# Substitutions in a nanobody against CsgC

The target was the curli assembly protein CsgC from Hyphomicrobiales.

Target sequence: MRHAAALLVGLAAACGAGDAVAQDGGAVATPSIAIVPTEAGVQITASAVGLGVAEIEGSVEIDRTGGSGTVTTRQNRTLKLSAGQSQDIARTALSLAKGDRISIRVVLRQGGRVVGKAEVSSGEP

Starting nanobody, numbered sequentially rather than by an antibody scheme: QVQLQESGGGLVQPGGSLRLSCAASGRTSGGPATSWFRQAPGKEREFVATAFWGIDYNFYADSVQGRFTVSRDNAKNTVYLQMNSLKPEDTAVYYCAIGPGWSIGGGYPYWGQGTQVTVSS

In silico complex, binder last:
């Protein structure tokens, strides 16, 4: 059970998740982003964790910007979730060169309504 | 196990700057991610920024991108959060956390005690 810390980590970028829980008597799902270093770059997993039984549409957009320009990927998936169940929206491996930047956006929708967001980006000012 | 100590919090006026430190002890380097989170009164704890060992990339929540910078001092086993252009909504207790594998959505077994940042005129 990952009450305080773990759930809020993935939800921090979609800070409406906590608010959504308060507003509709129960949030339906929570977005999550996992980033794992690899030899050539990173592996990015975008997923959703159910807070109850729900059918949702997960969308993920990843931008990689570097010396060779910008590459954008978009992936969508309909997920049927139960409480505590995690399912991947997308799993993407990226090769990264020094100076490349990544932006990751995950949006969860139910019936067209946004029920969760997670947005993170790499950077050095 | 790993012990984490945050420091550098305080009271600052809007537009000001602070640098937070997260010093780790009891663990050698080996590729974990160190992340900063914050929690304002009455709100859920939220992700702020993370620094990886093993690759030279940092990640930021959109709300702080361009204003906050995370960096590392490997010799001191310390991660810093430089906070510039501070706003009242940045007021929170700031926590650092470290895990053996890093996931923005995953669990962190090691957390610091927190350091208070207050942005007020």
């Amino acid at each position: 059970m990952r009450h305080a810390a773990a759930l809020l980590v993935g939800l921090a970028a979609a800070c409406g998740a906590g608010d959504a829980v308060a507003q509709d008597g129960g949030a339906v799902a929570t977005p999550s982003i996992a980033i794992v270093p690899t030899e050539a770059g990173v592996q990015i997993t975008a997923s959703a964790v159910g807070l109850g039984v729900a059918e949702i549409e997960g969308s993920v957009e990843i931008d990689r910007t570097g010396g060779s320009g910008t590459v954008t990927t978009r992936q969508n998936r309909t997920l049927k979730l139960s409480a505590g169940q995690s399912q991947d929206i997308a799993r993407t491996a990226l090769s990264l060169a020094k100076g490349d930047r990544i932006s990751i956006r995950v949006v969860l929708r139910q019936g067209g309504r946004v029920v969760g967001k997670a947005e993170v980006s790499s950077g050095e000012p | 196990q790993v012990q984490l100590q945050e420091s550098g919090g305080g009271l600052v006026q809007p537009g000001g700057s602070l640098r937070l430190s997260c010093a780790a002890s009891g663990r050698t380097s080996g590729g974990p991610a160190t992340s900063w989170f914050r929690q304002a009164p009455g709100k859920e704890r939220e992700f702020v920024a993370t620094a990886f060992w093993g690759i030279d990339y940092n990640f930021y929540a959109d709300s702080v991108q361009g204003r906050f910078t995370v960096s590392r001092d490997n010799a001191k086993n310390t991660v810093y959060l430089q906070m510039n252009s501070l706003k009242p909504e940045d007021t929170a207790v700031y926590y650092c956390a470290i895990g053996p594998g890093w996931s923005i959505g995953g669990g962190y077994p090691y957390w610091g005690q927190g350091t208070q940042v207050t942005v007020s005129s």

All structures and effects on binding here are a model's predictions, not measurements.

## The CDR2 and CDR3 loops

Round 1 made S103→D in the nanobody's CDR3. The starting design had no reliable pose, so S103 had no known partner. With aspartate, binding was expected to weaken. The variant could not be placed reliably either, leaving the cause unexplained.

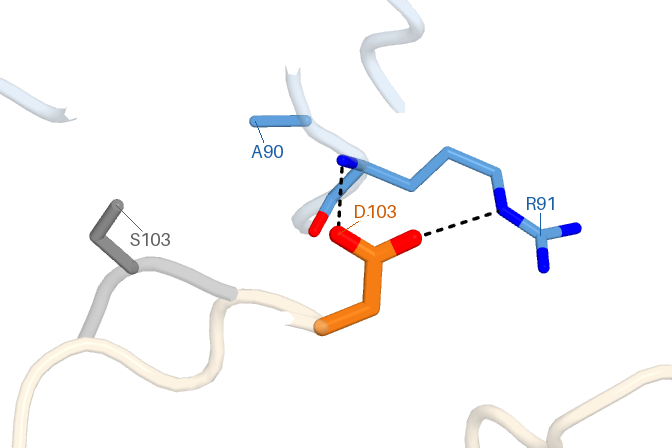
S103→D near target A90 and R91, with the old binder overlaid on the new pose, the old side chain gray, the new one orange and target residues blue. In every panel, a dashed line is a polar contact in that particular model; a bond that most other predictions lack is treated as absent in the text.

Round 2 combined Y57→V and F59→H, replacing two CDR2 aromatics whose contacts were likewise unknown. The model suggested less avid binding. Again no dependable pose emerged.

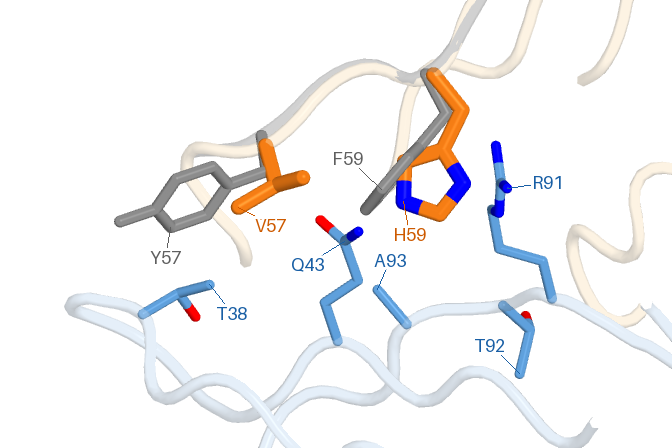
Y57→V and F59→H near target T38, Q43 and R91 to A93, with the old binder overlaid on the new pose.

Round 3 joined F59→H to G107→R and Y108→E in CDR3, still with no contacts to go on. Predicted binding was worse. The pose remained uncertain, and the starting sequence stayed the working design.

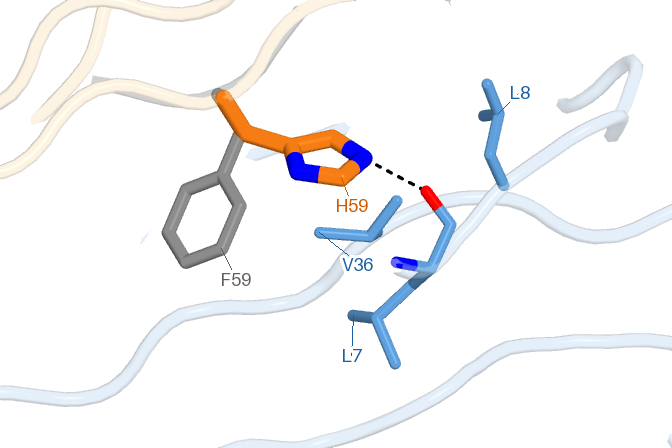
F59→H near target L7, L8 and V36, with the old binder overlaid on the new pose.

Round 4 made W102→L and Y108→W, at two CDR3 positions with no established partners. Versus the working design, this pair was predicted to bind better, and both substitutions were carried forward. A credible pose appeared, in which L102 packed against target I35 and formed a backbone hydrogen bond with it, while W108 made no consistent contact. Leucine may fit beside the target's strand more easily than tryptophan, although neither substitution was tested alone.

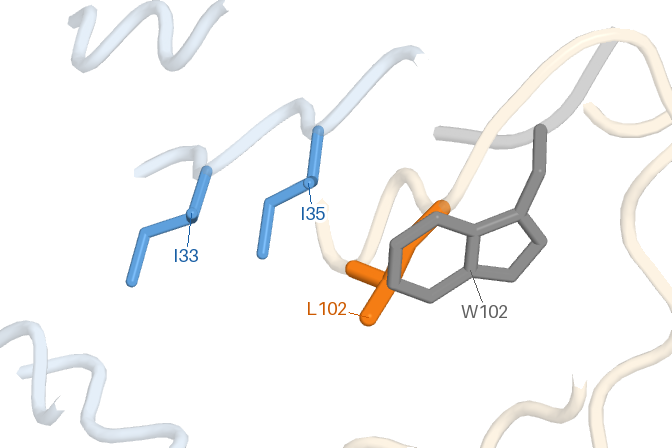
W102→L beside target I33 and I35.

## Around the target's I33 and I35

Round 5 combined F59→M and G101→W. The nanobody's F59 rested on target I35, I102, S121 and S122, while G101 only grazed I35 and V36. Binding was expected to stay about the same, and the pair was not kept. In a shifted pose, M59 retained only I35 and S122, and W101 packed on target A34 and V36. The nanobody's D62 gained a salt bridge to target R101, but N58 and Y60 lost their backbone pairing with target G123 and S121. Gains and losses may have canceled.

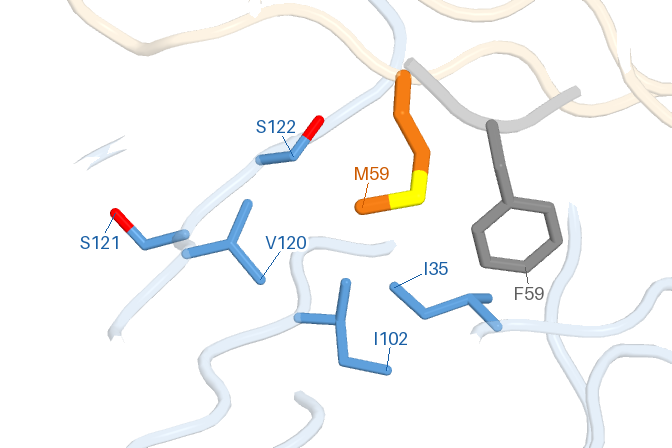
F59→M among target I35, I102 and V120 to S122.

Round 6 tried I104→V. The isoleucine packed on target I33 and A118 and shared a backbone hydrogen bond with I33. The model suggested much the same avidity, so isoleucine stayed. Valine preserved that bond and packed on target A17, S32 and I33, suggesting that the extra methyl group of isoleucine mattered little.

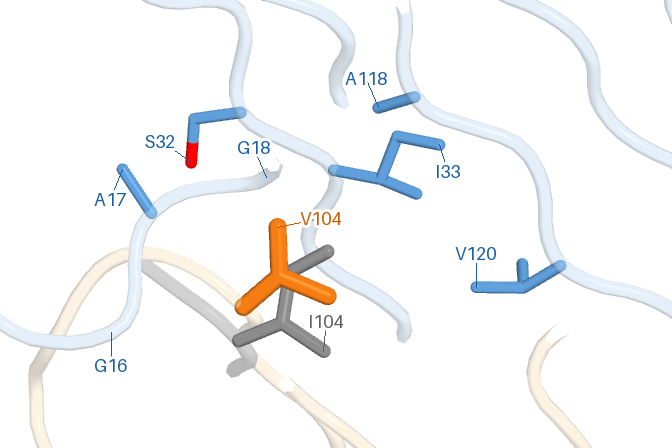
I104→V among target A17, S32, I33, A118 and V120.

Round 7 made F59→A and G101→L, again changing the ring on target I35, I102, S121 and S122 and the glycine near I35 and V36. Predicted binding was far worse. The variant had no reliable pose. Alanine probably could not cover a patch that methionine had partly filled, though L101 may share the blame.

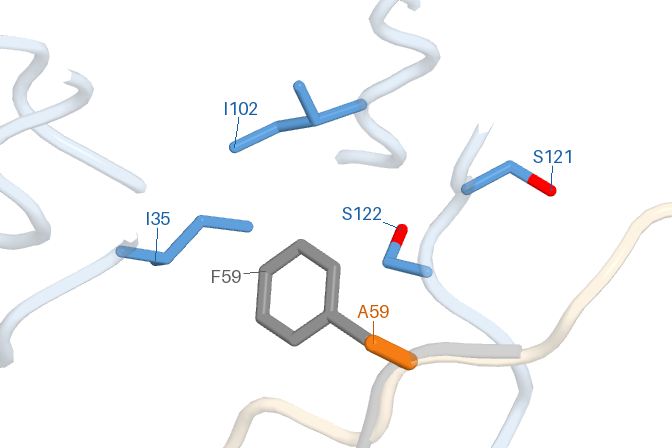
F59→A near target I35, I102, S121 and S122, with the variant overlaid on the earlier pose.

## From the target's L96 loop to I35 and P37

Round 8 made Y57→F. The tyrosine lay against target L96 and D100 and hydrogen-bonded to the backbone of A97 and D100. Versus the working design, phenylalanine was predicted to bind better, and it was adopted. F57 gave up both hydrogen bonds and packed on L96, A97 and D100. The hydroxyl's bonds perhaps did not repay the cost of removing it from water, whereas a plain ring suited the leucine and alanine of this loop.

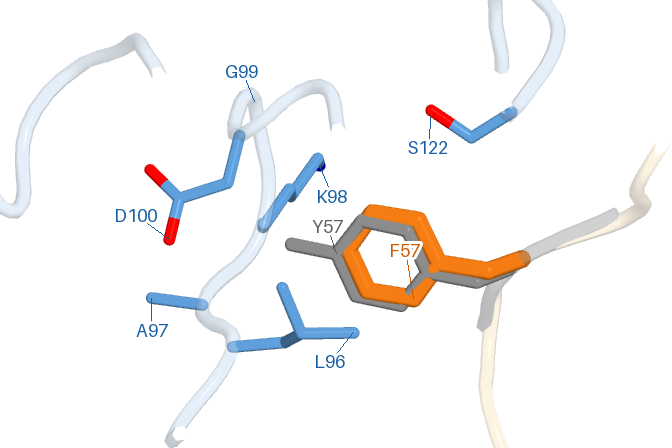
Y57→F against the target loop from L96 to D100.

Round 9 tried L102→Y, at the residue that packed on target I35 and paired with its backbone. Binding was expected to weaken greatly, so leucine stayed. The model could no longer place the nanobody with confidence. Tryptophan here had also gone without a reliable pose, so large aromatics may hinder the close approach that backbone pairing needs.

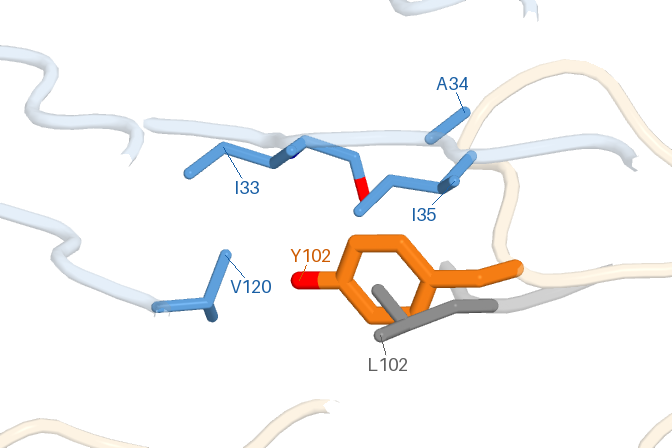
L102→Y near target I33 to I35 and V120, with the variant overlaid on the earlier pose.

Round 10 combined F52→L, I55→R and P100→F. In CDR2, F52 packed on target I35 and P37, and I55 on P37, while P100 in CDR3 brushed V36 and P37. The model suggested far less avid binding, and the set was dropped. The pose moved: L52 reached only P37, R55 traded its packing for a hydrogen bond to the backbone of target E39, and F100 still made only glancing contact. Lost hydrophobic cover over I35 and P37 is a likely cause, though no single substitution can be blamed.

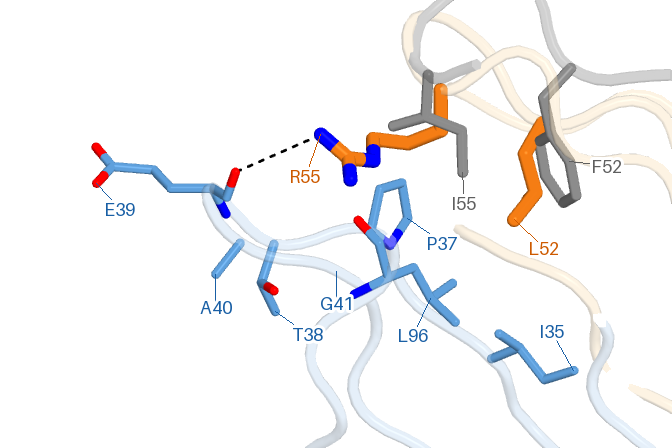
F52→L and I55→R near target I35, P37 and E39.

## CDR3 along the target's S32 to I35

Round 11 made L102→F, I104→S and G106→E. L102 held target I35, I104 packed on S32, I33 and V120 while pairing with the I33 backbone, and G106 skimmed S32. Predicted binding was far worse, and none was kept. In the altered pose, F102 retained its backbone bond and packed on I33 and I35. However, S104 lost the bond to I33 and only grazed target R2 and S32, and E106 found no steady partner. Serine lacks the beta branch that favors an extended strand, which may have loosened the pairing, but the other substitutions could also have contributed.

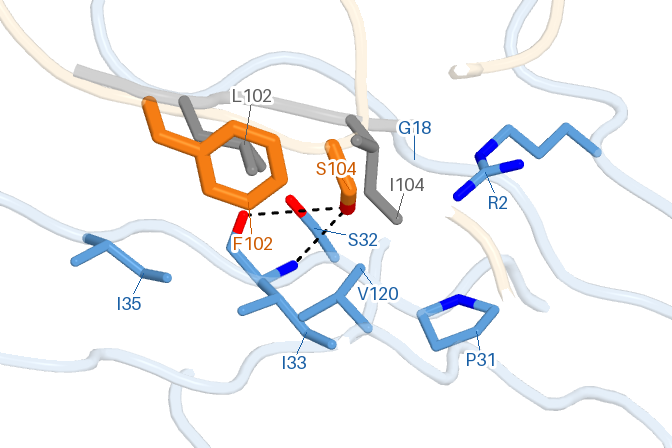
L102→F and I104→S near target R2, S32, I33 and I35, with the old binder overlaid on the new pose.

Round 12 made I104→T alone, replacing the same isoleucine on target S32, I33 and V120. Versus the working design, threonine was predicted to bind better, and it was carried forward. T104 kept the backbone pairing with I33 and added a side-chain hydrogen bond to that residue's backbone. As the pose adjusted, the nanobody's G105 bonded through its backbone to target S32, and F59 reached target V120. Threonine probably worked by combining the branched shape of isoleucine and valine with a hydroxyl that could bond to the strand.

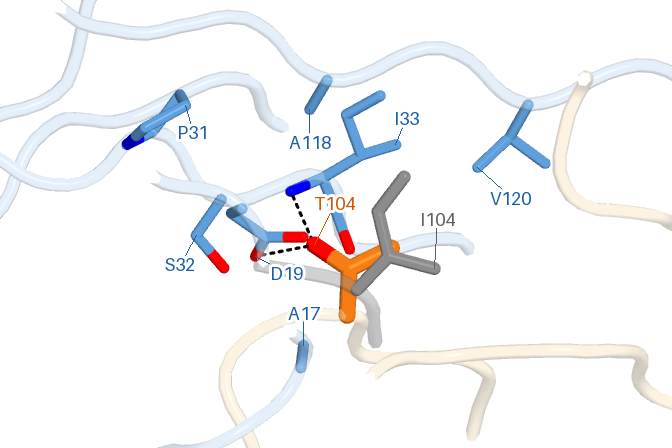
I104→T among target P31, S32, I33, A118 and V120.

## The contact loops and their surroundings

Round 13 tried F57→I, replacing the ring on target L96, A97 and D100. Binding was expected to remain about the same, and phenylalanine stayed. I57 kept L96 and otherwise packed on target I102 and S122, while the nanobody's F59 and D62 lost their packing on target V120 and E119. In this pose, the site seemed to need nonpolar bulk more than a ring.

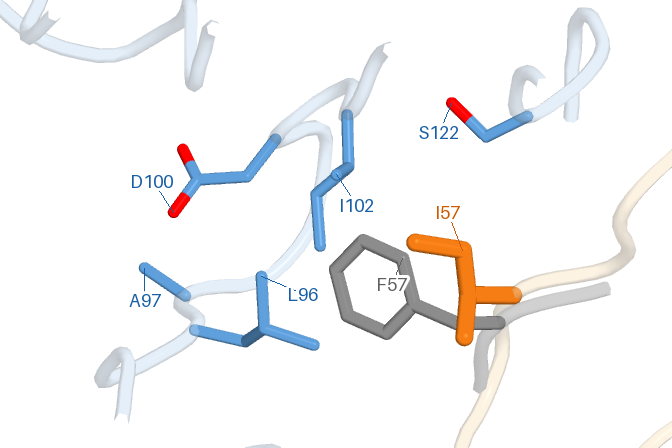
F57→I among target L96, A97, D100, I102 and S122.

Round 14 combined P32→L in the nanobody's CDR1, W53→F in CDR2 and W108→Y in CDR3, the last restoring the starting residue. None of the old side chains touched the target consistently. The model suggested more avid binding, and all three entered the working design. The new side chains made no steady contact either, so the contacts did not explain the gain.

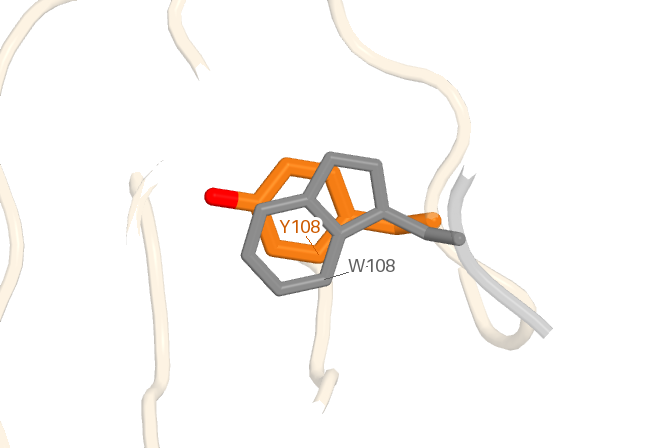
W108→Y, with no target residue close enough to be drawn.

Round 15 made G101→S, L102→N and G107→N in CDR3. G101 grazed target I35, L102 packed on it and paired with its backbone, and G107 had no regular partner. Predicted binding was far worse, and the set was discarded. In a shifted pose, N102 kept the backbone bond but lost the packing, S101 brushed I35 and V36, and N107 found no steady contact. A polar amide probably suited I35 poorly, although replacing two glycines may also have strained the loop.

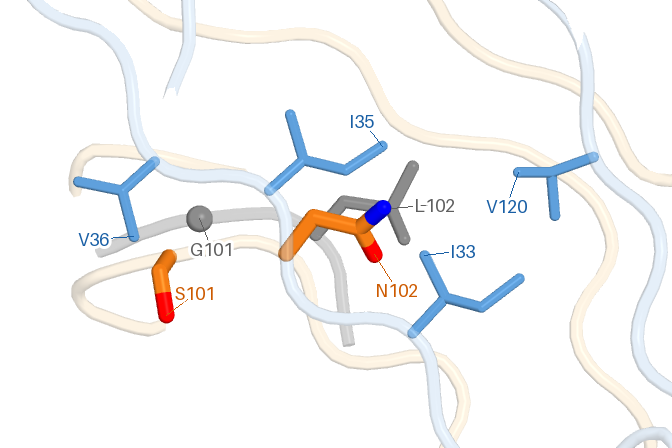
G101→S and L102→N near target I33, I35, V36 and V120.

## The whole interface

The best design was that of round 14, carrying P32→L, W53→F, Y57→F, W102→L and I104→T. It was predicted to bind far better than the start, with a confidently modelled interface.

Final nanobody: QVQLQESGGGLVQPGGSLRLSCAASGRTSGGLATSWFRQAPGKEREFVATAFFGIDFNFYADSVQGRFTVSRDNAKNTVYLQMNSLKPEDTAVYYCAIGPGLSTGGGYPYWGQGTQVTVSS

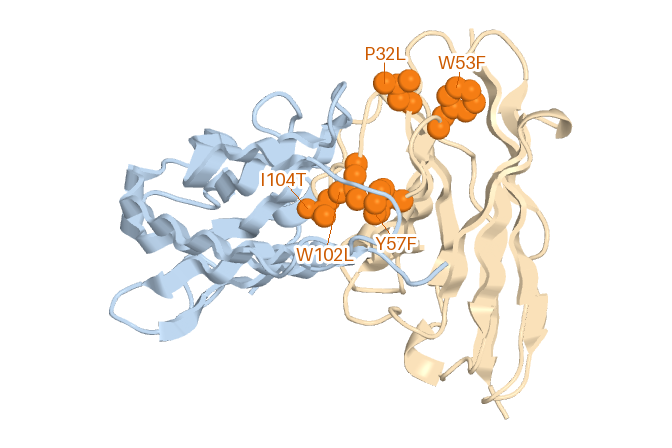
The final complex, with the target pale blue, the binder pale orange and the side chains that differ from the start as orange spheres.

The predictions favored a binder that paired its backbone with two target strands. In CDR3, L102 and T104 paired with target I35 and I33, and G105 bonded to S32. Across CDR2 and the adjoining framework, N58, Y60 and D62 paired with target G123, S121 and E119, supported by hydrogen bonds from Q65 to S121 and S122.

The favored side chains were mostly hydrophobic: leucine at binder position 102 against target I35, phenylalanine or isoleucine at 57 against L96, and a large nonpolar residue at 59 over I35 and I102. The nanobody's F52 and I55 covered target P37, and F47 rested on V120. Position 104 favored a beta-branched residue, with threonine the best of those tried.

The clearest thing to avoid was tyrosine at binder position 102. With less certainty, because they came in combinations, the predictions also disfavored phenylalanine or asparagine at 102, alanine at 59, serine at 104, and a smaller residue at 52 together with a charge at 55.